Researcher: The target is a PTS EIIA type-1 domain-containing protein from Coriobacteriales, possibly just one domain of it.

Its sequence: MGIFDRLSRGRRAATEVPHAIDAIAEPGSVLAPVDGVATPLSEVSDPVFAQGMLGPGMAVKPSGGVIYAPVTGTITAAVDTGHALGITSDDGMEVLIHVGVDTVEMRGDGFKVLVEKDKHVAVGTPLIVFDREKICAAGHDDIVMTSVTNASGEALPAVAAGADVRAGQPLFRLGGNA

The starting 70-residue minibinder: QASHIIRALKKIYEHFKERFKKRRRAVEELRKLESELIKKIKKSGGDEESRSRRFMEFFLEIQERFFKAR

Predicted structure:
Amino acid sequence: MGIFDRLSRGRRAATEVPHAIDAIAEPGSVLAPVDGVATPLSEVSDPVFAQGMLGPGMAVKPSGGVIYAPVTGTITAAVDTGHALGITSDDGMEVLIHVGVDTVEMRGDGFKVLVEKDKHVAVGTPLIVFDREKICAAGHDDIVMTSVTNASGEALPAVAAGADVRAGQPLFRLGGNA
Amino acid sequence: QASHIIRALKKIYEHFKERFKKRRRAVEELRKLESELIKKIKKSGGDEESRSRRFMEFFLEIQERFFKAR
């Protein structure tokens, strides 16, 4: 009974920070940043990501509205609009997380960034709260794209394309020992 | 390694040049931004992690300069 009342009031109080989730960092591994459906990066509608211009990675068609740190590292890029973050992992991966396609056009509407540039975060730390309904109402695909901009080769999926994933599950690894 | 990152920057540049082809002022600003970043990459010497981070920042800068409410 009380939980439903609290959830209604909690939505109005969008300043509440989501709890961190339990996750385990592994070298060369990138976790799912959001709950949803694992999707090959080559299938997203953004050609810059789909053609691998920003490195190998994987996407998630989100069912949740919170981005969690997919690696342990330092926030090295942040934008005022809150639709993207860059993290340099402790093992040297330059990870870009991008929420939606062309969502910079929303000028931050529907996004709340919970961290600042230069902050160190552990896997499972909440980073961005985003409003999927606002993104879709504005005419944007809400797909979450994660790439490693300093890697070459292919992402090795940890889950099958089309599989459900939860934030903090392994999503992909970088290829081989190369 | 610098040539790999410069090549990647040029791919992103060519993609957005085509996307903005009817916006001549935007194309000129894009060319200027790409040129500035290539100069910085060449001047920074051997700090490859810094160069790679500039690559990500180039993409985000394009979004900031050219897509907000345009």

What is the site like?

Modeller: The target offers a hydrophobic patch around Val48, Phe49, Met53, Leu54 and Leu96, bordered by His83, His98 and the acidic Glu94 and Asp102. The binder covers it with helices 1 and 3. All structures and outcomes here are model predictions, and experiments might disagree.

Researcher: The first trial mutates the binder with F67L, where Phe67 rests on target Val104. What's the predicted binding outcome?

Modeller: An improvement, so this becomes the template, the best design so far. Leu67 keeps that contact and binder Lys68 joins it. The smaller side chain may let the helix end settle closer.

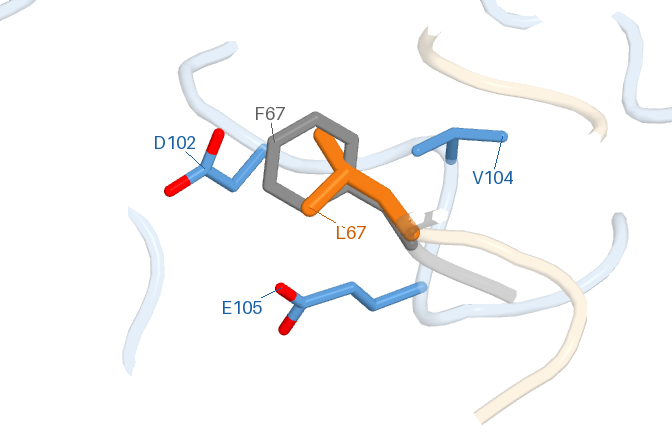
F67L near target Asp102, Val104 and Glu105, with the old side chain gray, the new orange and the target blue. Here and below, any dashes link polar atoms that lie close in one sampled model; the text follows the consensus of the predictions, so the two can differ.

Researcher: In K11F with A69E, Lys11 only grazes target Met53, and Ala69 target Arg107. Where does the variant stand against the template?

Modeller: Behind, in the predictions. Phe11 gains target Val48, Gln51 and Met53, while Glu69 stays marginal. Binder Ile12, Phe16 and Phe59 each lose a hydrophobic contact, so the new ring may displace existing packing.

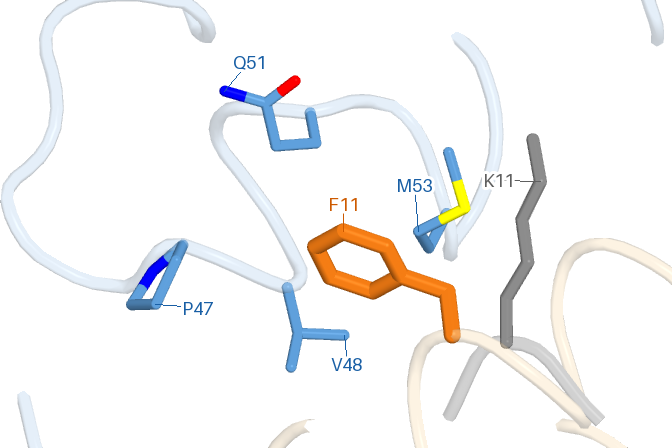
K11F near target Pro47, Val48, Gln51 and Met53.

Researcher: Phe16 touches target Val48, and Phe59 target Val48, Phe49, Leu54 and Leu96. What are F16Y and F59A likely to do to binding?

Modeller: Likely diminish it. Tyr16 keeps its contact, but Ala59 reaches only Leu54. A hollow over the hydrophobic patch is the probable cause, though the mutations aren't separated.

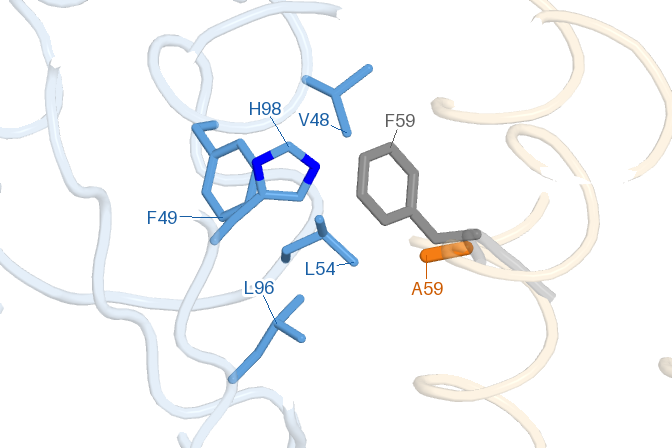
F59A near target Val48, Phe49, Leu54, Leu96 and His98.

Researcher: Arg19 forms a salt bridge with target Asp102, and Phe55 lies against target Leu54 and Thr149. How would R19K with F55Y change the interaction?

Modeller: They're predicted to weaken it. Tyr55 adds a hydrogen bond to the target's Met53 backbone, but the shorter Lys19 hardly reaches Asp102. The new bond may not repay the lost bridge.

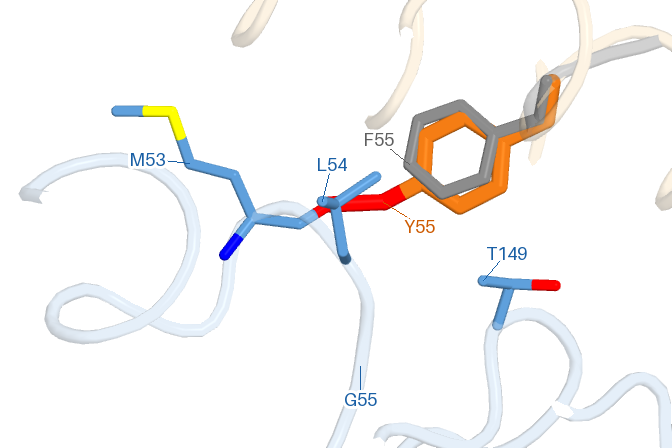
F55Y near target Met53, Leu54, Gly55 and Thr149.

Researcher: Now R19K comes with H15V, where His15 nestles against target Pro47, Val48 and Met53. Would one anticipate weaker binding than the template's?

Modeller: Yes, much weaker binding is anticipated. Lys19 keeps the salt bridge this time, while Val15 loses Pro47. That suggests valine covers too little of this surface, although lysine may contribute.

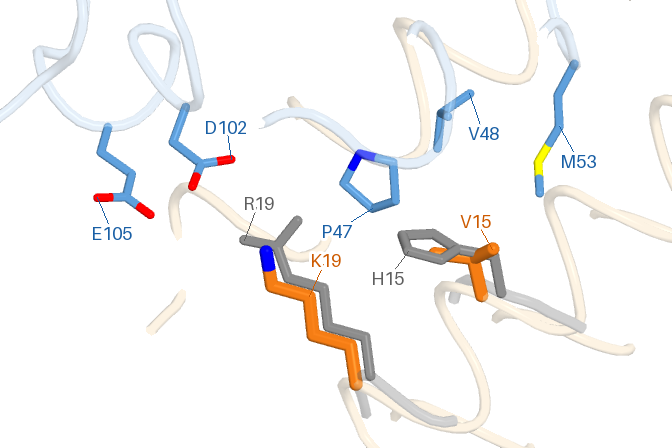
H15V and R19K near target Pro47, Val48, Met53, Asp102 and Glu105.

Researcher: Glu49 sits near the like-charged target Glu94, and Arg70's backbone hydrogen-bonds to target Arg107. What's the computed outcome of E49D with R70L?

Modeller: A large reduction. Asp49 only brushes target Glu94 and Asn150, and Leu70 loses the hydrogen bond. These small changes don't readily explain so steep a drop.

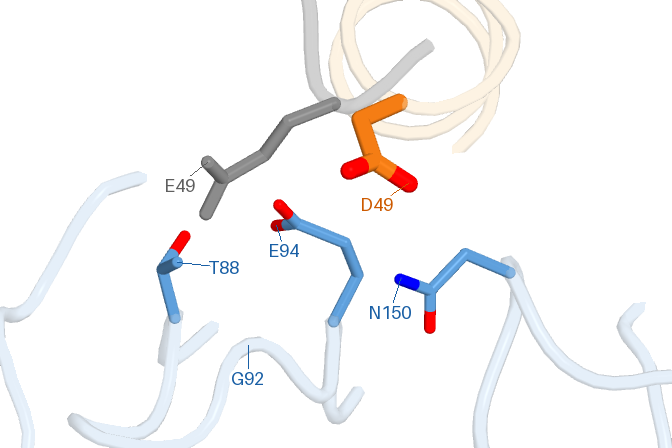
E49D near target Thr88, Gly92, Glu94 and Asn150.

Researcher: Ile12 contacts target Met53 and Leu54, beside His15 on its patch. Where does I12Y with H15I stand?

Modeller: Far behind the template, as modelled. Tyr12 trades Leu54 for Val48, which binder Ile15 and Phe16 no longer touch. The bulky tyrosine may crowd its neighbours, and the missing histidine could also matter.

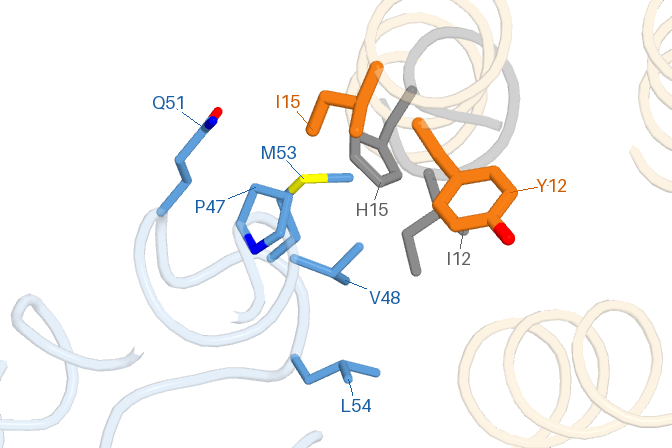
H15I and I12Y near target Pro47, Val48, Gln51, Met53 and Leu54.

Researcher: Gln63 hydrogen-bonds to target His83 and His98 and touches Val104. What is Q63E likely to do to binding when paired with H15E, at the Pro47, Val48 and Met53 patch?

Modeller: Likely diminish it greatly. Glu63 keeps both hydrogen bonds, but Glu15 loses Val48 and puts a charge on a nonpolar surface. That makes position 15 the stronger suspect.

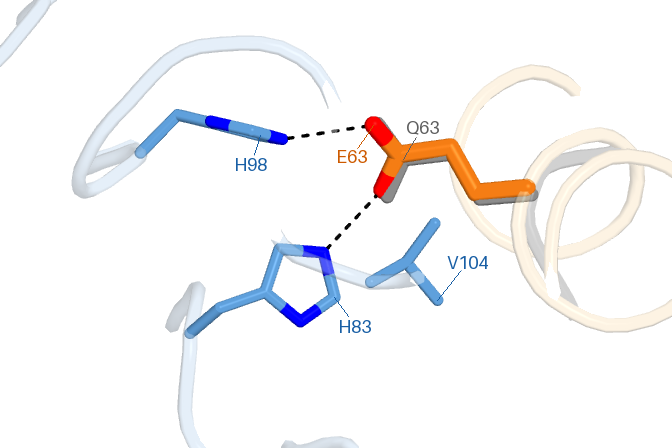
Q63E near target His83, His98 and Val104.

Researcher: How would F59R alone change the interaction, replacing the ring on target Val48, Phe49, Leu54 and Leu96?

Modeller: It's expected to weaken it severely. No reliable pose emerges, so its contacts are uncertain. Burying a charge among those hydrophobic residues would presumably be costly.

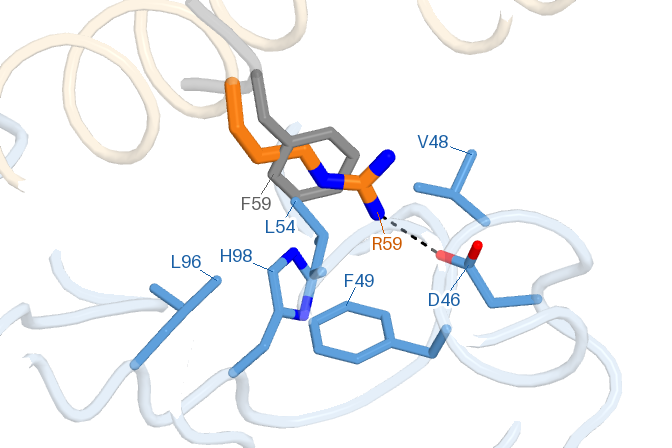
F59R near target Asp46, Val48, Phe49, Leu54, Leu96 and His98.

Researcher: And F59W, in that same hydrophobic spot? Would one anticipate weaker binding?

Modeller: Yes, far weaker binding is anticipated. Trp59 keeps phenylalanine's partners and adds target His98, but binder Leu67 comes off target Val104. The larger ring may prop the helix away, so more contact needn't mean a better fit.

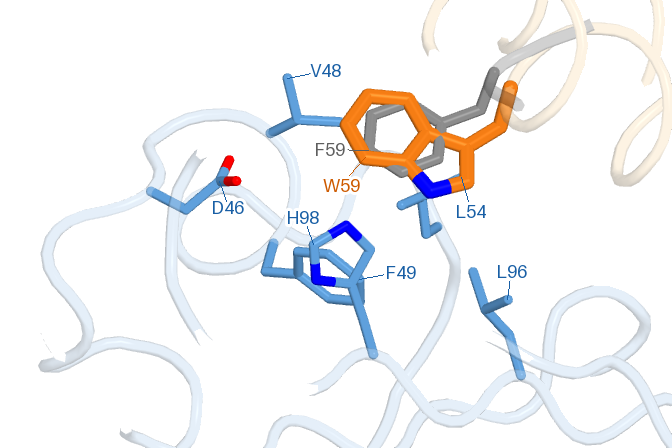
F59W near target Asp46, Val48, Phe49, Leu54, Leu96 and His98.

Researcher: Glu48 has no stable target contact, while Ser52 hydrogen-bonds to target Thr149 and touches Asn150. What's the predicted outcome of E48S with S52G?

Modeller: An improvement, and the template takes both mutations. Ser48 skims Asn150, and Gly52 bonds to Thr149 through its backbone. Binder Arg53 and Met56 gain packing on target Glu94 and Thr149 respectively, though Phe59 loses target Leu96. Smaller side chains may allow a closer approach, but neither mutation can be credited alone.

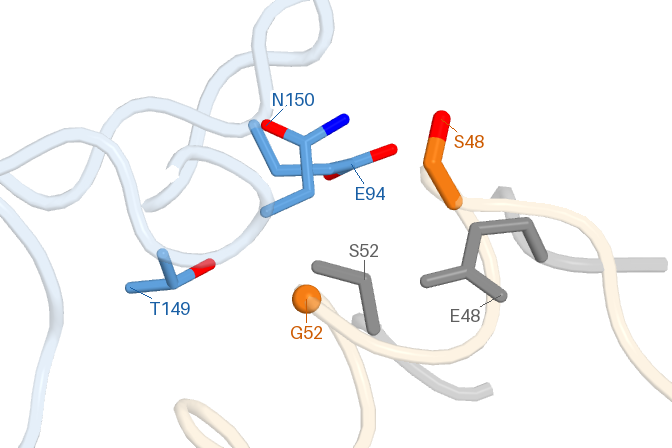
S52G and E48S near target Glu94, Thr149 and Asn150.

Researcher: Ile5 makes no lasting target contact, and Phe55 now leans on target Thr149. Where does I5F with F55V stand?

Modeller: Ahead in the predictions, so both enter the template. Phe5 reaches target Asn150, Val55 only grazes target Met53 and Leu54, and binder Met56 gains target Glu94. Shifting bulk from helix 3 to helix 1 may improve the fit, though the individual effects are unknown.

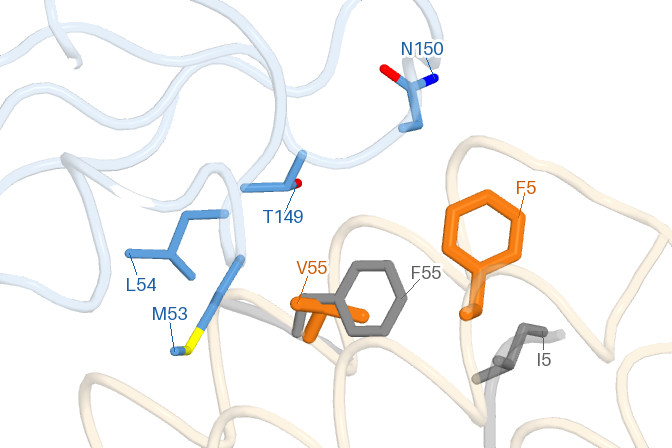
F55V and I5F near target Met53, Leu54, Thr149 and Asn150.

Researcher: Glu34, on helix 2, has no regular target partner, and Arg70 now forms a salt bridge with target Glu105. What are E34Y and R70N likely to do to binding?

Modeller: Likely nothing, so the template stays. Tyr34 finds no partner either, and Asn70 loses the bridge. A new backbone hydrogen bond from binder Ala69 to target Arg107 may compensate.

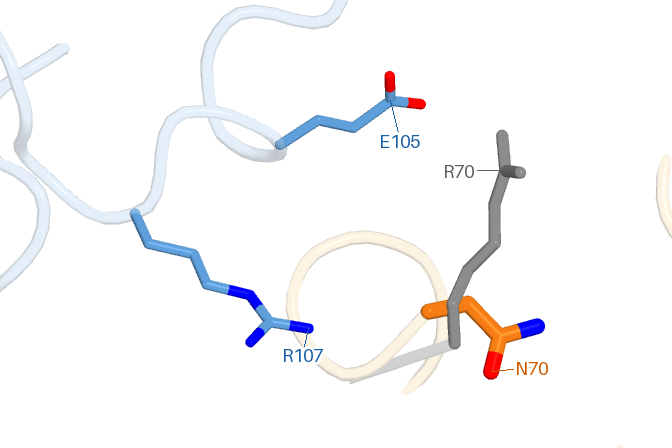
R70N near target Glu105 and Arg107.

Researcher: How would A69N change the interaction, given that Ala69 scarcely meets target Arg107?

Modeller: It likely wouldn't change it. Asn69 is just as peripheral, so its amide probably has little to bond with.

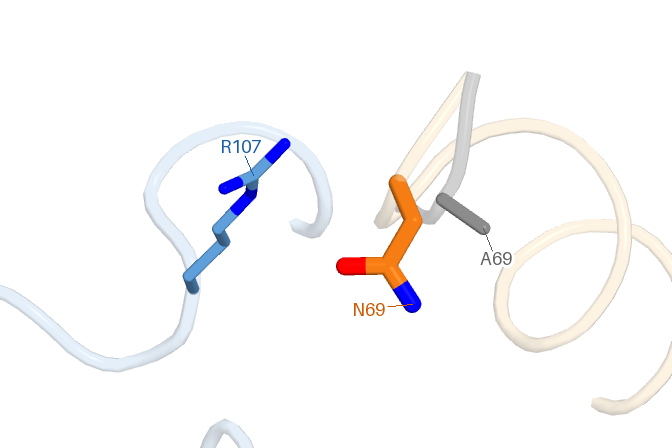
A69N near target Arg107.

Researcher: His4 touches target Ser152, and Glu49 now lies against target Thr88, Gly92 and Glu94. Would one anticipate weaker binding from H4L with E49T?

Modeller: No, comparable binding is anticipated. Leu4 nearly loses Ser152, while Thr49 keeps Thr88 and Gly92 and removes the like-charge pairing. Lost packing and relieved repulsion may cancel.

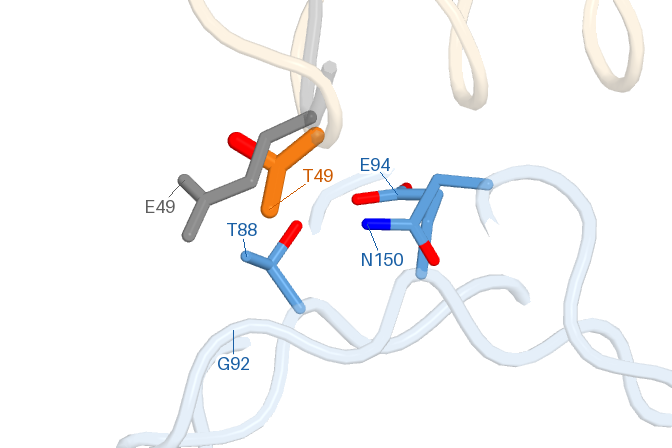
E49T near target Thr88, Gly92, Glu94 and Asn150.

Researcher: What's the computed outcome of Q63E alone, where Gln63 bonds to target His83 and His98?

Modeller: No meaningful shift. Glu63 retains both hydrogen bonds and the contact with target Val104. This points to H15E as the cause of the earlier loss, although the template has since changed.

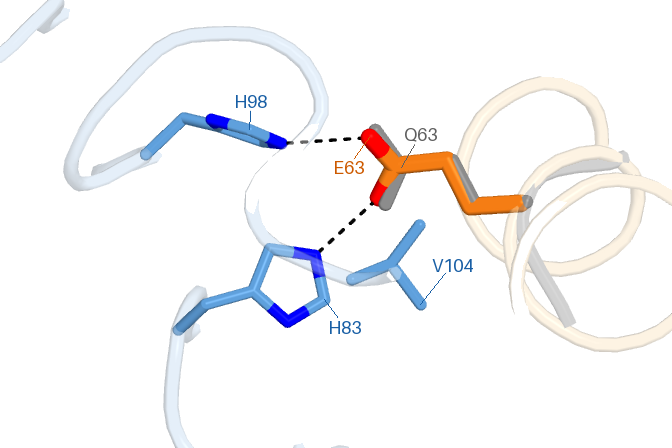
Q63E near target His83, His98 and Val104.

Researcher: Where does R70N alone stand, replacing the arginine paired with target Glu105?

Modeller: Level with the template, as modelled. Asn70 only brushes target Arg107, but binder Arg19 picks up Glu105 and Ala69's backbone bonds to Arg107. The terminal salt bridge seems replaceable.

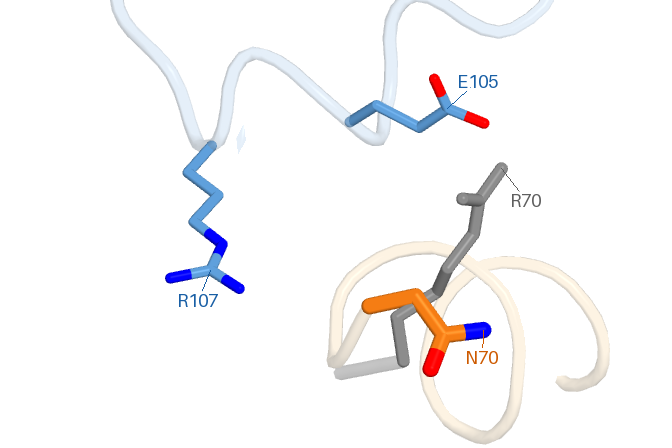
R70N near target Glu105 and Arg107.

Researcher: What are E49V and Q63L likely to do to binding? Glu49 meets target Thr88, Gly92 and Glu94, and Gln63 the target's His83, His98 and Val104.

Modeller: Likely nothing. Val49 keeps only Gly92, and Leu63 only Val104. Binder Phe59 gains target Leu96 and His98, and Arg19 pairs with target Glu105. These gains and the removed repulsion may offset the lost hydrogen bonds.

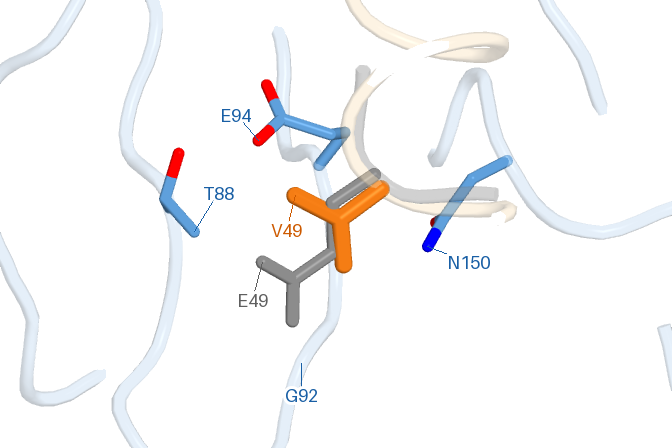
E49V near target Thr88, Gly92, Glu94 and Asn150.

Researcher: Which design is best overall?

Modeller: The template carrying I5F, E48S, S52G, F55V and F67L. It is predicted to bind far better than the start, with a confidently modelled interface.

Its sequence: QASHFIRALKKIYEHFKERFKKRRRAVEELRKLESELIKKIKKSGGDSESRGRRVMEFFLEIQERFLKAR

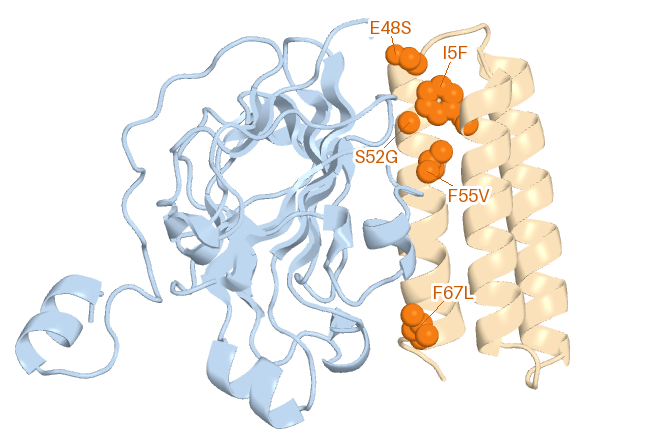
The final complex, with the target pale blue, the binder pale orange and side chains that differ from the start as orange spheres.

Researcher: What does this target want from a binder?

Modeller: The predictions favor a closely fitted hydrophobic centre. They prefer phenylalanine at binder position 59, over target Val48, Phe49 and Leu54, with Met56 and Leu60 covering target Leu96. On helix 1, Ile12, His15 and Phe16 cover the target's Pro47, Val48 and Met53 patch. Every variant replacing His15 fares much worse, though each carries a second mutation.

Around that centre, the best model pairs binder Arg19 with target Asp102 and Arg53 with target Glu94. The predictions favor leucine at 67, small residues at 48 and 52 together, and Phe5 combined with Val55. Positions 63, 69 and 70 tolerate some substitutions. They argue against arginine or tryptophan at 59 and, less certainly because the mutations come in pairs, against alanine there, aromatic bulk at 11 or 12, lysine at 19, and Asp49 with Leu70.